Substitutions in an antibody Fv against the toxin RelE

The target was the addiction module toxin RelE, with this sequence: MTPRTQEKLRYAVAILETVQPIPTKFVKKLTNTDFYELRVSVDNEVRVILFAADNENINLASSVVLLNGFVKKSTKDYDKEITKAINILRRLL

The starting antibody Fv had these heavy and light chains: VH: QVQLVQSGAEVKKPGSSVKVSCKASGGTFSNYGYSWVRQAPGQGLEYLGWIDAYDGRTYYNEKFKGRVTITADKSTSTAYMELSSLRSEDTAVYYCARNYRYGRTINFRGEYWGQGTMVTVSS VL: DVVMTQSPLSLPVTLGQPASISCRSSQSSLFIVRNRSKYWFQQRPGQSPRRLIYKVSNRDSGVPDRFSGSGSGTDFTLKISRVEAEDVGVYYCMQDHLGLATFGQGTKLEIK

A model of the two together, with the target as the first chain:
Amino acid sequence: MTPRTQEKLRYAVAILETVQPIPTKFVKKLTNTDFYELRVSVDNEVRVILFAADNENINLASSVVLLNGFVKKSTKDYDKEITKAINILRRLL
Amino acid sequence: QVQLVQSGAEVKKPGSSVKVSCKASGGTFSNYGYSWVRQAPGQGLEYLGWIDAYDGRTYYNEKFKGRVTITADKSTSTAYMELSSLRSEDTAVYYCARNYRYGRTINFRGEYWGQGTMVTVSS
Amino acid sequence: DVVMTQSPLSLPVTLGQPASISCRSSQSSLFIVRNRSKYWFQQRPGQSPRRLIYKVSNRDSGVPDRFSGSGSGTDFTLKISRVEAEDVGVYYCMQDHLGLATFGQGTKLEIK
């Protein structure tokens, strides 16, 4: 991961940690799943799958779990990455 | 009105086992998780683990894994904690508490606690 | 692993004076952020713990308004604006990580 991408990801995570409500530029609900995505667009479309631990509304949740990250190249990437996210969450639970 | 009523005090010898019950009322038992926390005399609170009363999933604090077993009986709305191979340092008050349940996650909120069960392990 | 550091561990207070207890959580995992799952409990002598504050600053029902919680990031604080005799006991901070509760060491509040 490039230093520029790392910097933007760090900034997006800082937004996640501190800003209420979370700007929709940074976070989108993944329809028909239990997950959100953190959105970072620099040289690539970087996504991090998120889980809002104790409320389906991420703005009301008392914690957010960062799961898997990936570079989005097509919408088909989501099926694979959602499966990975489910497996990661099961290990944490 | 939520209530968690625990079984009575126990005196045990080292090497034996103890099973503490926690009967829940006020709400639907299977909608929640139930945690166990202990407190040795003069000491702080120490987390043991939880059970999801809906699907029976458990989590155990690694310190106690292998010695602690947490179960639930939906028909009696009762959670149980069993601790085996008892040692004198297991002397403590054992509390149950109700966990908030959301989807597949269990979140300890500590909103409702049982009255505590004193377990004394002495040779 | 999350470590909860609570301060002070002993807090003698004159009746009617304010008290403040602080707690700092570590983050042993980079996977959990925005953790506002922070709580304060009171344990009076001989009793079960009682929740006072949930989600950093929300007072539970029946908790007097002299108790308040605040915090940001990894630091959070319980304040009692005017200590009363009934406030004697041990106070615990706690943070929840997906059902794994981690408690601070406790602060023994006494009337001096």

All structures and outcomes here were predicted by computer, and none came from an experiment. Numbering is sequential along each chain, and residues not marked heavy or light belong to RelE.

The site included RelE's strand residues Phe51, Ala52 and Val64 to Leu66, the loops at Ala53 to Glu56 and Ala61 to Ser63, a helix bearing Leu16 and Glu17, and the chain's end around Leu93. At the start, the antibody's CDR-L1 loop formed backbone hydrogen bonds with Ser62, Val64 and Leu66. CDR-H3 lay against Phe51 and the loop around Asp54, while CDR-L3 touched Val65 and Leu93. Each design was made from, and compared with, the best so far, called the current lead.

The first design changed light phenylalanine 31 to lysine and was predicted to be neutral. Both residues made the same backbone hydrogen bond with Leu66. Such a bond needs no particular side chain, which probably explained the tolerance. The starting design remained the current lead.

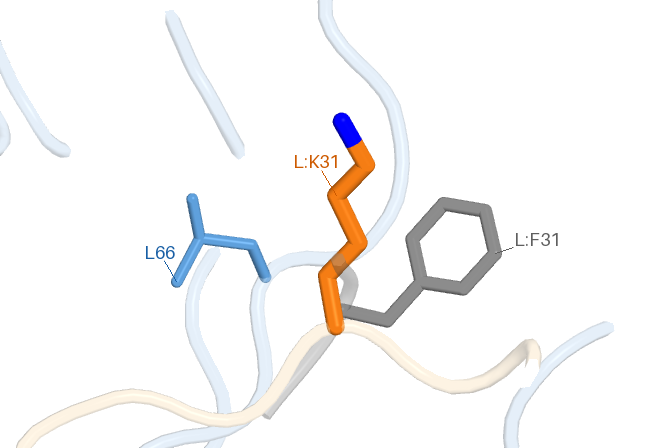
Light phenylalanine 31 to lysine is shown beside Leu66, with the old side chain gray, the new one orange and RelE residues blue. Dashes in these pictures mark polar contacts in a single prediction; the text counts only contacts that most of the models share.

Changing light histidine 97 to leucine was predicted to boost binding greatly, and the substitution was carried forward. Neither residue touched RelE steadily, so direct contacts did not explain the gain. Elsewhere, light Leu98 reached Phe51 and heavy Asn107 engaged Ala53 and Asp54, while heavy Arg109 lost its salt bridge to Asp54. The leucine may have altered how the loops settled.

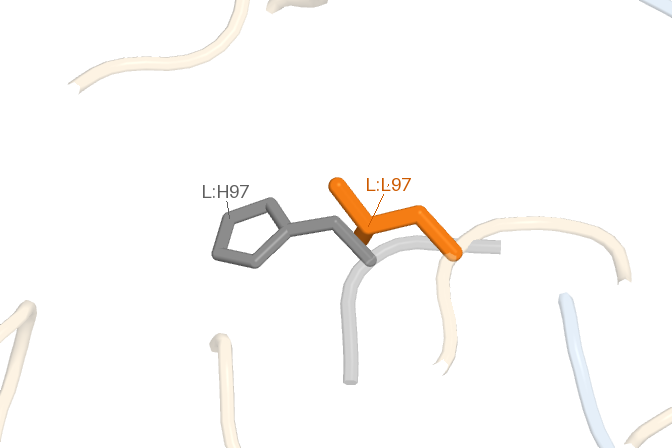
Light histidine 97 to leucine is shown with no RelE residue close enough to draw.

Heavy threonine 105 to phenylalanine, together with light phenylalanine 31 to tyrosine, ranked better and gave the new current lead. Heavy Phe105 gave up threonine's hydrogen bond to Ala53, stayed against Phe51 and reached Asp34. Light Tyr31 kept the backbone bond to Leu66 and added packing there. An aromatic ring plausibly suited the nonpolar Phe51, but this comparison could not divide the credit.

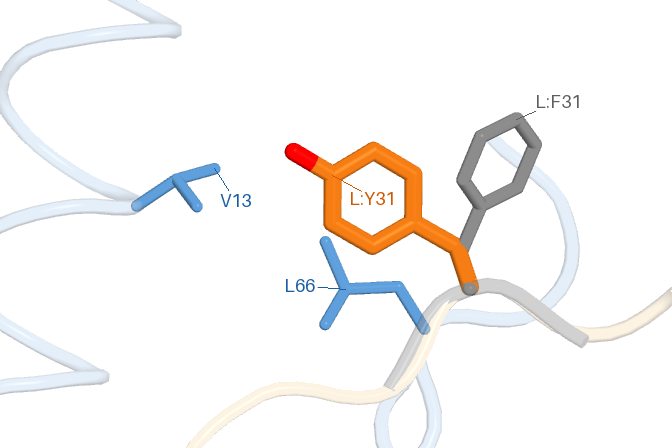
Light phenylalanine 31 to tyrosine appears with Val13 and Leu66.

The calculation strongly disfavored light valine 33 to isoleucine combined with light asparagine 35 to lysine. Light Ile33 kept valine's contacts with Leu16, Glu17, Val64 and Leu66, and light residue 35 still only grazed Ser62 and Ser63. However, light Arg36 and light Ser37 lost their backbone hydrogen bonds to Ser63, suggesting that one or both larger side chains had displaced the loop.

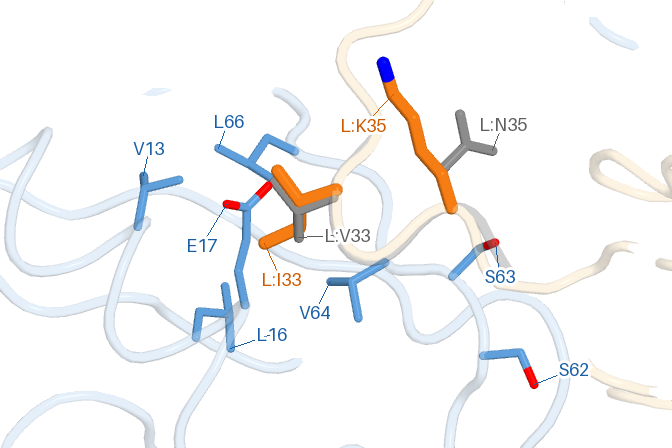
Light valine 33 to isoleucine and light asparagine 35 to lysine appear with RelE residues including Leu16, Ser63 and Val64.

A design with heavy glycine 103 to leucine and heavy phenylalanine 105 to threonine ranked far worse. Heavy Leu103 rested on Asp34, whereas glycine had only brushed Glu56, and heavy Thr105 touched Phe51 and Leu93. Heavy Tyr102 traded its bonds to the Ala53 and Asp54 backbone for one to Glu56. Losing either the ring or glycine's flexibility could have been responsible.

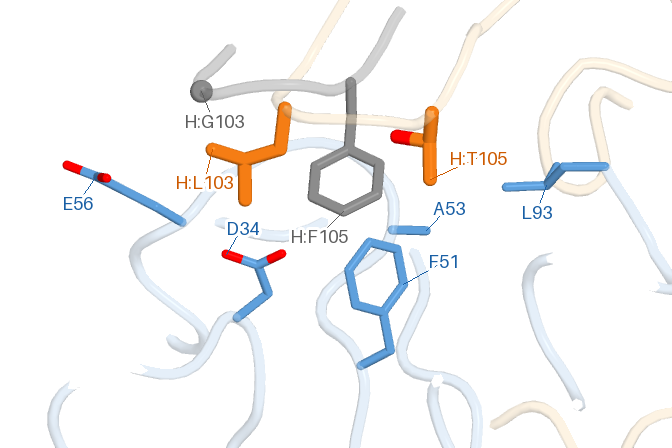
Heavy glycine 103 to leucine and heavy phenylalanine 105 to threonine are drawn with Asp34, Phe51, Ala53, Glu56 and Leu93.

Light tyrosine 31 to phenylalanine plus light arginine 34 to histidine was predicted to be highly deleterious. The antibody could not be placed reliably, so its new contacts were unknown. In the current lead, light Arg34 hydrogen-bonded to the backbone of Leu16, Ile58 and Ala61, a network that the shorter histidine probably could not span.

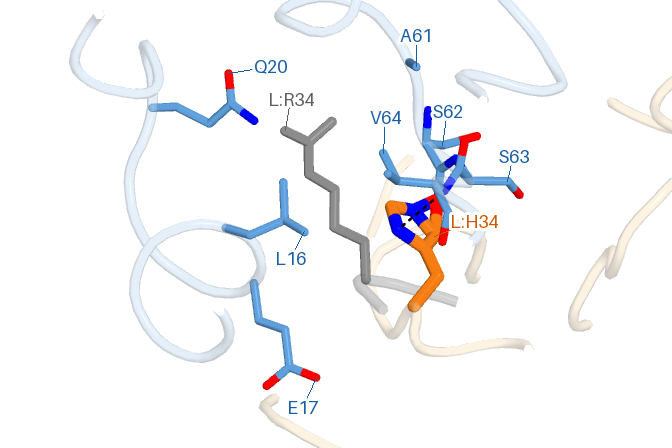
Light arginine 34 to histidine is shown among RelE residues including Leu16, Glu17, Gln20, Ala61 and Val64.

On its own, light tyrosine 31 to phenylalanine was predicted to be harmless, and the current lead kept tyrosine. Both rings lay against Leu66 with the backbone bond intact, so the hydroxyl seemed dispensable. This pointed to light His34 as the cause of the preceding loss, and to heavy Phe105 as the source of the earlier paired gain.

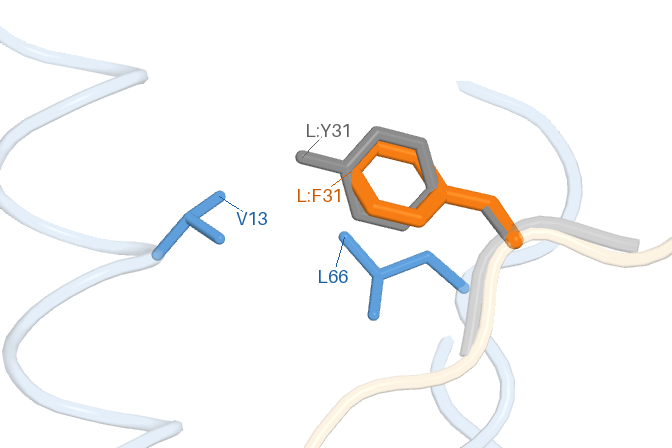
Light tyrosine 31 to phenylalanine is drawn beside Val13 and Leu66.

Pairing heavy asparagine 107 to glycine with light arginine 34 to asparagine was predicted to diminish binding sharply. No dependable model of the complex emerged. The substitutions removed a heavy side chain that had rested on Asp54 and again shortened light residue 34. The result fitted a need for arginine there, although the glycine may also have contributed.

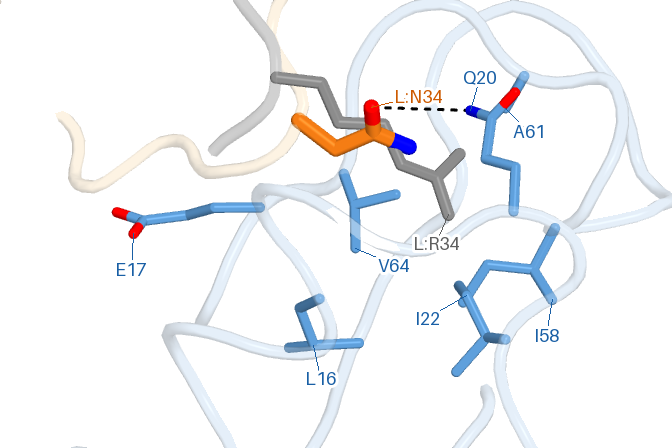
Light arginine 34 to asparagine appears with RelE residues including Leu16, Gln20, Ile58 and Ala61.

Light serine 37 to glutamate with light leucine 98 to phenylalanine ranked far worse. Serine had hydrogen-bonded to Ser63, whereas glutamate bonded to Ser62 and brought its negative charge near Asp54. Light Phe98 touched Ala53, Val65 and Leu92 but lacked leucine's contacts with Phe51 and Leu93. Charge repulsion and a poorly fitting ring were both plausible causes.

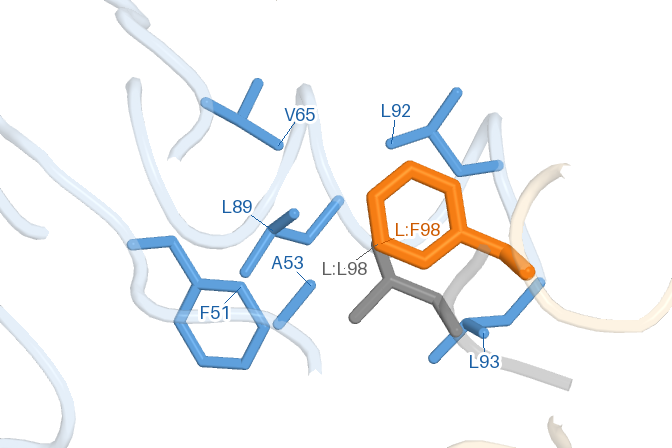
Light leucine 98 to phenylalanine is shown with Phe51, Ala53, Val65, Leu89, Leu92 and Leu93.

Heavy arginine 104 to isoleucine ranked about the same, leaving the current lead unchanged. A salt bridge to Asp34 gave way to glancing contacts with Asp34, Leu89 and Leu93, while heavy Phe105 gained packing on Leu93. Either the salt bridge was worth little, or the added nonpolar contact offset its loss.

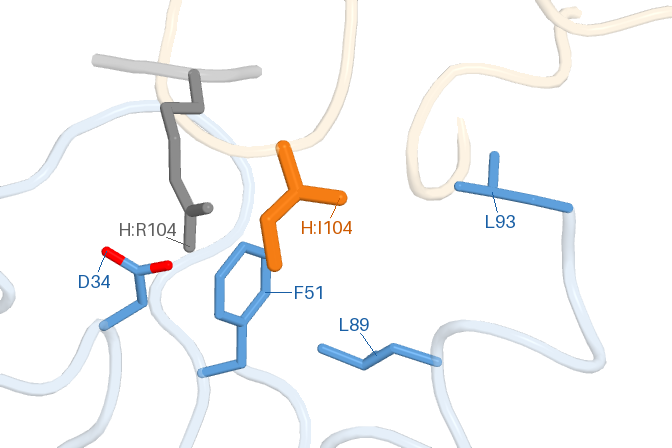
Heavy arginine 104 to isoleucine appears with Asp34, Phe51, Leu89 and Leu93, the old binder overlaid on the new pose.

Heavy glycine 103 to leucine together with heavy arginine 104 to isoleucine was favored by the calculation, and both entered the current lead. Heavy Leu103 packed against Asp34 and Phe51, replacing glycine's faint contact with Glu56. Heavy Ile104, without the salt bridge, settled onto Leu89, Arg90 and Leu93. Isoleucine alone had been neutral, so leucine apparently made the difference. Its benefit may have depended on its neighbors, since it had ranked poorly alongside heavy Arg104 and heavy Thr105.

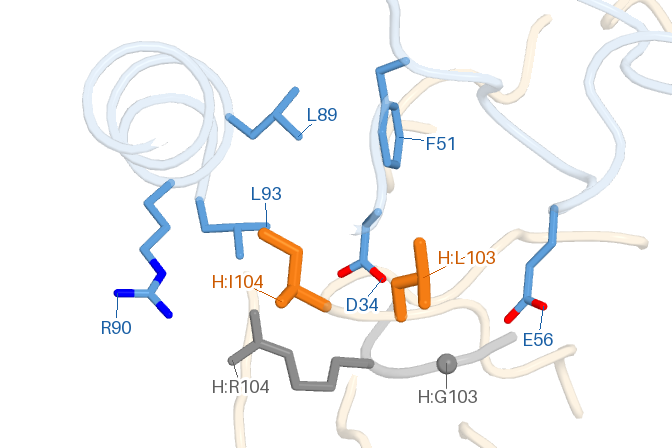
Heavy glycine 103 to leucine and heavy arginine 104 to isoleucine appear with Asp34, Phe51, Glu56, Leu89, Arg90 and Leu93, the old binder overlaid on the new pose.

Changing heavy isoleucine 104 to phenylalanine and heavy arginine 109 to tyrosine was predicted to be very harmful. Heavy Phe104 left the Leu89, Arg90 and Leu93 patch for Asp34 and Ile86, and heavy Leu103 lost Phe51. Heavy Tyr109 made no lasting contact, whereas arginine had bonded to the Asp54 backbone. Either disruption could have accounted for the drop.

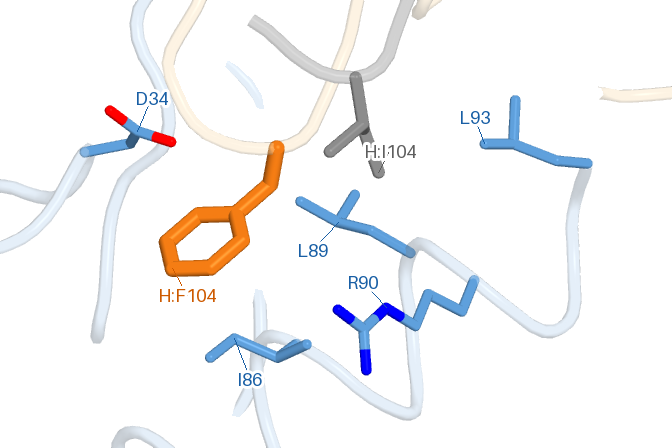
Heavy isoleucine 104 to phenylalanine is drawn with Asp34, Ile86, Leu89, Arg90 and Leu93.

Heavy asparagine 107 to glycine plus light valine 33 to isoleucine was strongly disfavored. Glycine lost only marginal contacts with Ala53 and Asp54, while isoleucine kept valine's partners and added Glu17. These small differences did not explain the result well, though heavy Ile104 also lost Leu93 and light Leu98 lost Leu92. Both substitutions had appeared in poorly ranked pairs before, but neither was tested alone.

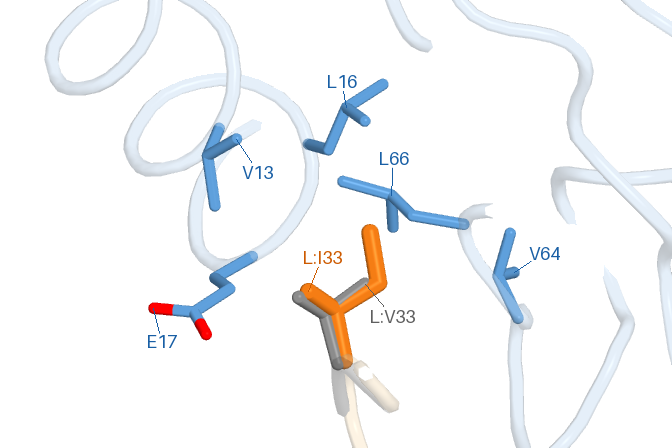
Light valine 33 to isoleucine is shown with Val13, Leu16, Glu17, Val64 and Leu66.

The single substitution of heavy phenylalanine 105 to valine was predicted to diminish binding greatly. The ring had spanned Phe51, Leu89 and Leu93, but valine reached only Phe51. Being nonpolar was apparently not enough without the size to bridge strand and helix.

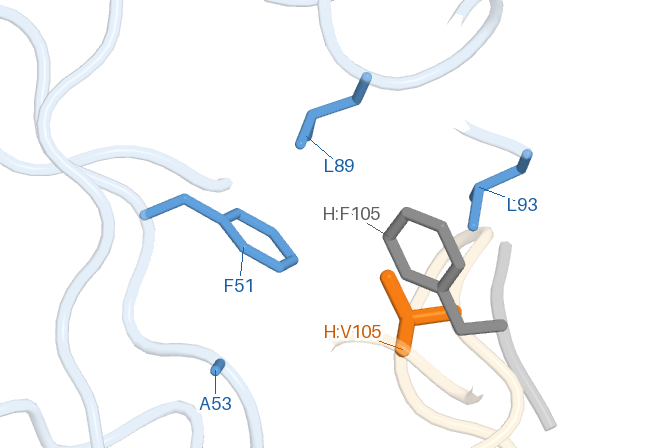
Heavy phenylalanine 105 to valine appears beside Phe51, Ala53, Leu89 and Leu93.

With heavy arginine 57 to aspartate and light serine 37 to tyrosine, the design ranked far worse. Its position on RelE was too uncertain to assign contacts. Heavy Arg57 had only skimmed Leu93, while light Ser37 had bonded to Ser63 through both backbone and side chain. Tyrosine may have crowded that spot, though the charge reversal could also have mattered.

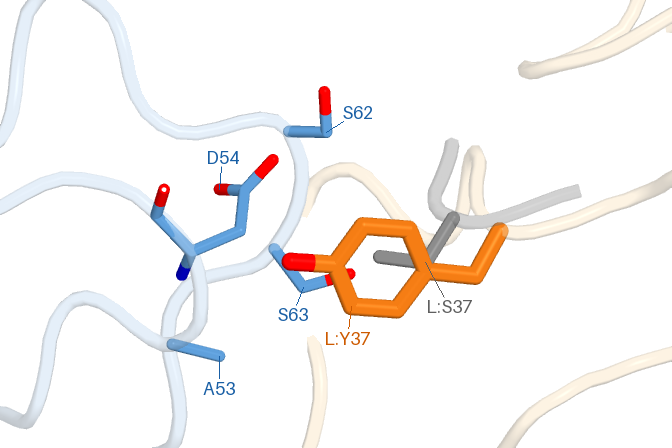
Light serine 37 to tyrosine is drawn with Ala53, Asp54, Ser62 and Ser63.

Light arginine 36 to tyrosine was predicted to be strongly deleterious. Tyrosine preserved the packing and backbone bond with Ser62 but lost the backbone bond to Ser63. Light Arg34 also came off Val64 and bonded to Ser63, suggesting an unfavorable shift of the loop.

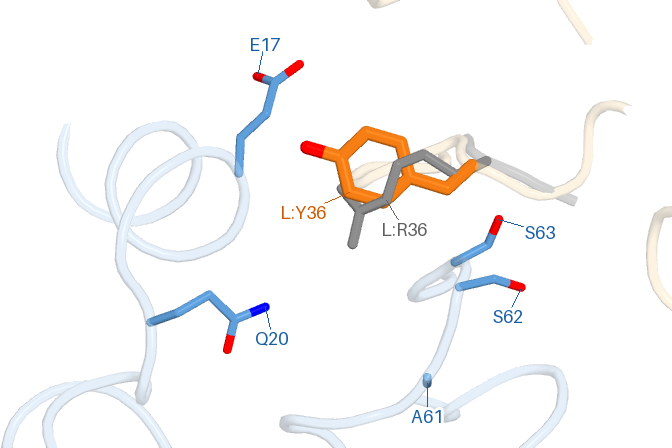
Light arginine 36 to tyrosine is shown with Glu17, Gln20, Ala61, Ser62 and Ser63.

The calculation heavily disfavored light leucine 98 to tyrosine. Leucine had nestled against Phe51, Val65 and Leu92, whereas tyrosine retained only Leu92, and heavy Ile104 lost Leu89 and Leu93. The larger, polar-tipped ring probably fitted this hydrophobic patch poorly.

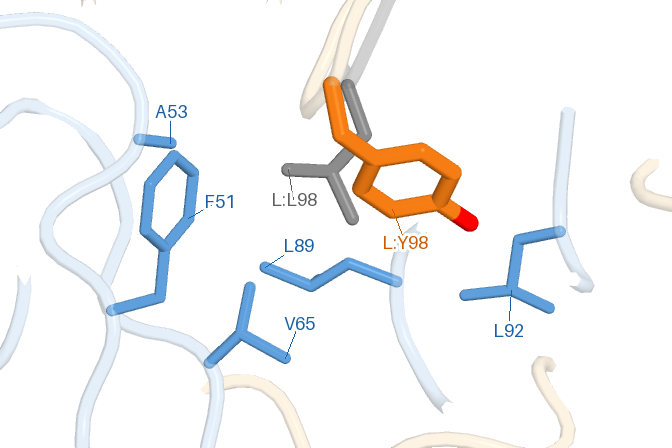
Light leucine 98 to tyrosine appears with Phe51, Ala53, Val65, Leu89 and Leu92.

Heavy arginine 109 to tryptophan combined with light leucine 98 to lysine ranked far worse. No trustworthy bound arrangement was obtained. Lysine would have put a charge where leucine met nonpolar residues, and tryptophan may have forfeited arginine's bond to the Asp54 backbone, but the effects could not be separated.

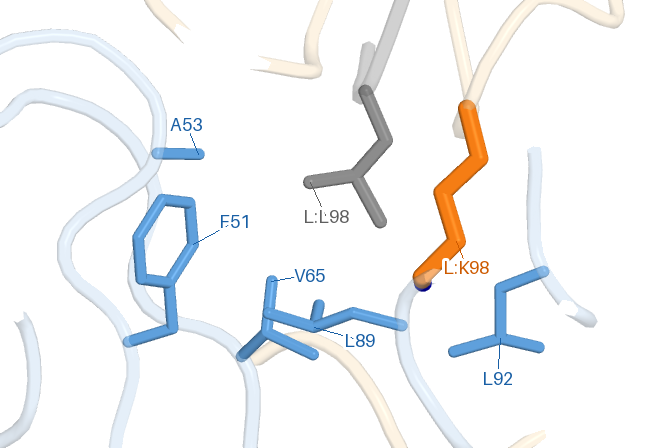
Light leucine 98 to lysine is drawn with Phe51, Ala53, Val65, Leu89 and Leu92.

The best design overall carried heavy Leu103, heavy Ile104, heavy Phe105, light Tyr31 and light Leu97. It ranked far better than the start, and its interface was predicted with confidence. Its sequence was: VH: QVQLVQSGAEVKKPGSSVKVSCKASGGTFSNYGYSWVRQAPGQGLEYLGWIDAYDGRTYYNEKFKGRVTITADKSTSTAYMELSSLRSEDTAVYYCARNYRYLIFINFRGEYWGQGTMVTVSS VL: DVVMTQSPLSLPVTLGQPASISCRSSQSSLYIVRNRSKYWFQQRPGQSPRRLIYKVSNRDSGVPDRFSGSGSGTDFTLKISRVEAEDVGVYYCMQDLLGLATFGQGTKLEIK

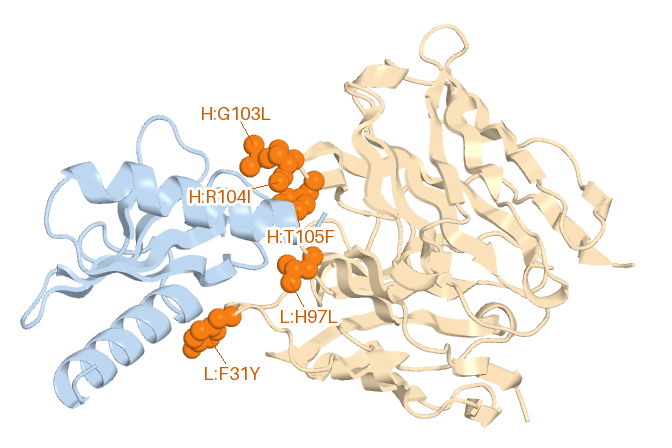
The final complex is shown with RelE pale blue, the antibody pale orange and the side chains that differ from the start as orange spheres.

Taken together, the predictions favored well-fitted hydrophobic cover for Phe51, Val65, Leu89, Leu92 and Leu93. That meant leucine and isoleucine together at heavy 103 and 104, a large ring at heavy 105, and leucine at light 98. Leucine at light 97 was also favored, apparently indirectly. On the polar side, the best design used heavy Tyr102, heavy Arg109 and light Lys55 around Asp54. It held CDR-L1 along Ser62 to Leu66 with valine at light 33, arginines at light 34 and 36, and a small serine at light 37, while light 31 tolerated varied side chains.

The predictions argued most clearly against shrinking heavy Phe105, placing tyrosine at light 36 or 98, and replacing light Arg34. On the weaker evidence of paired substitutions, they also disfavored extra bulk at light 33, a large or acidic residue at light 37, a charge at light 98, glycine at heavy 107, and aromatic rings at heavy 104 or 109.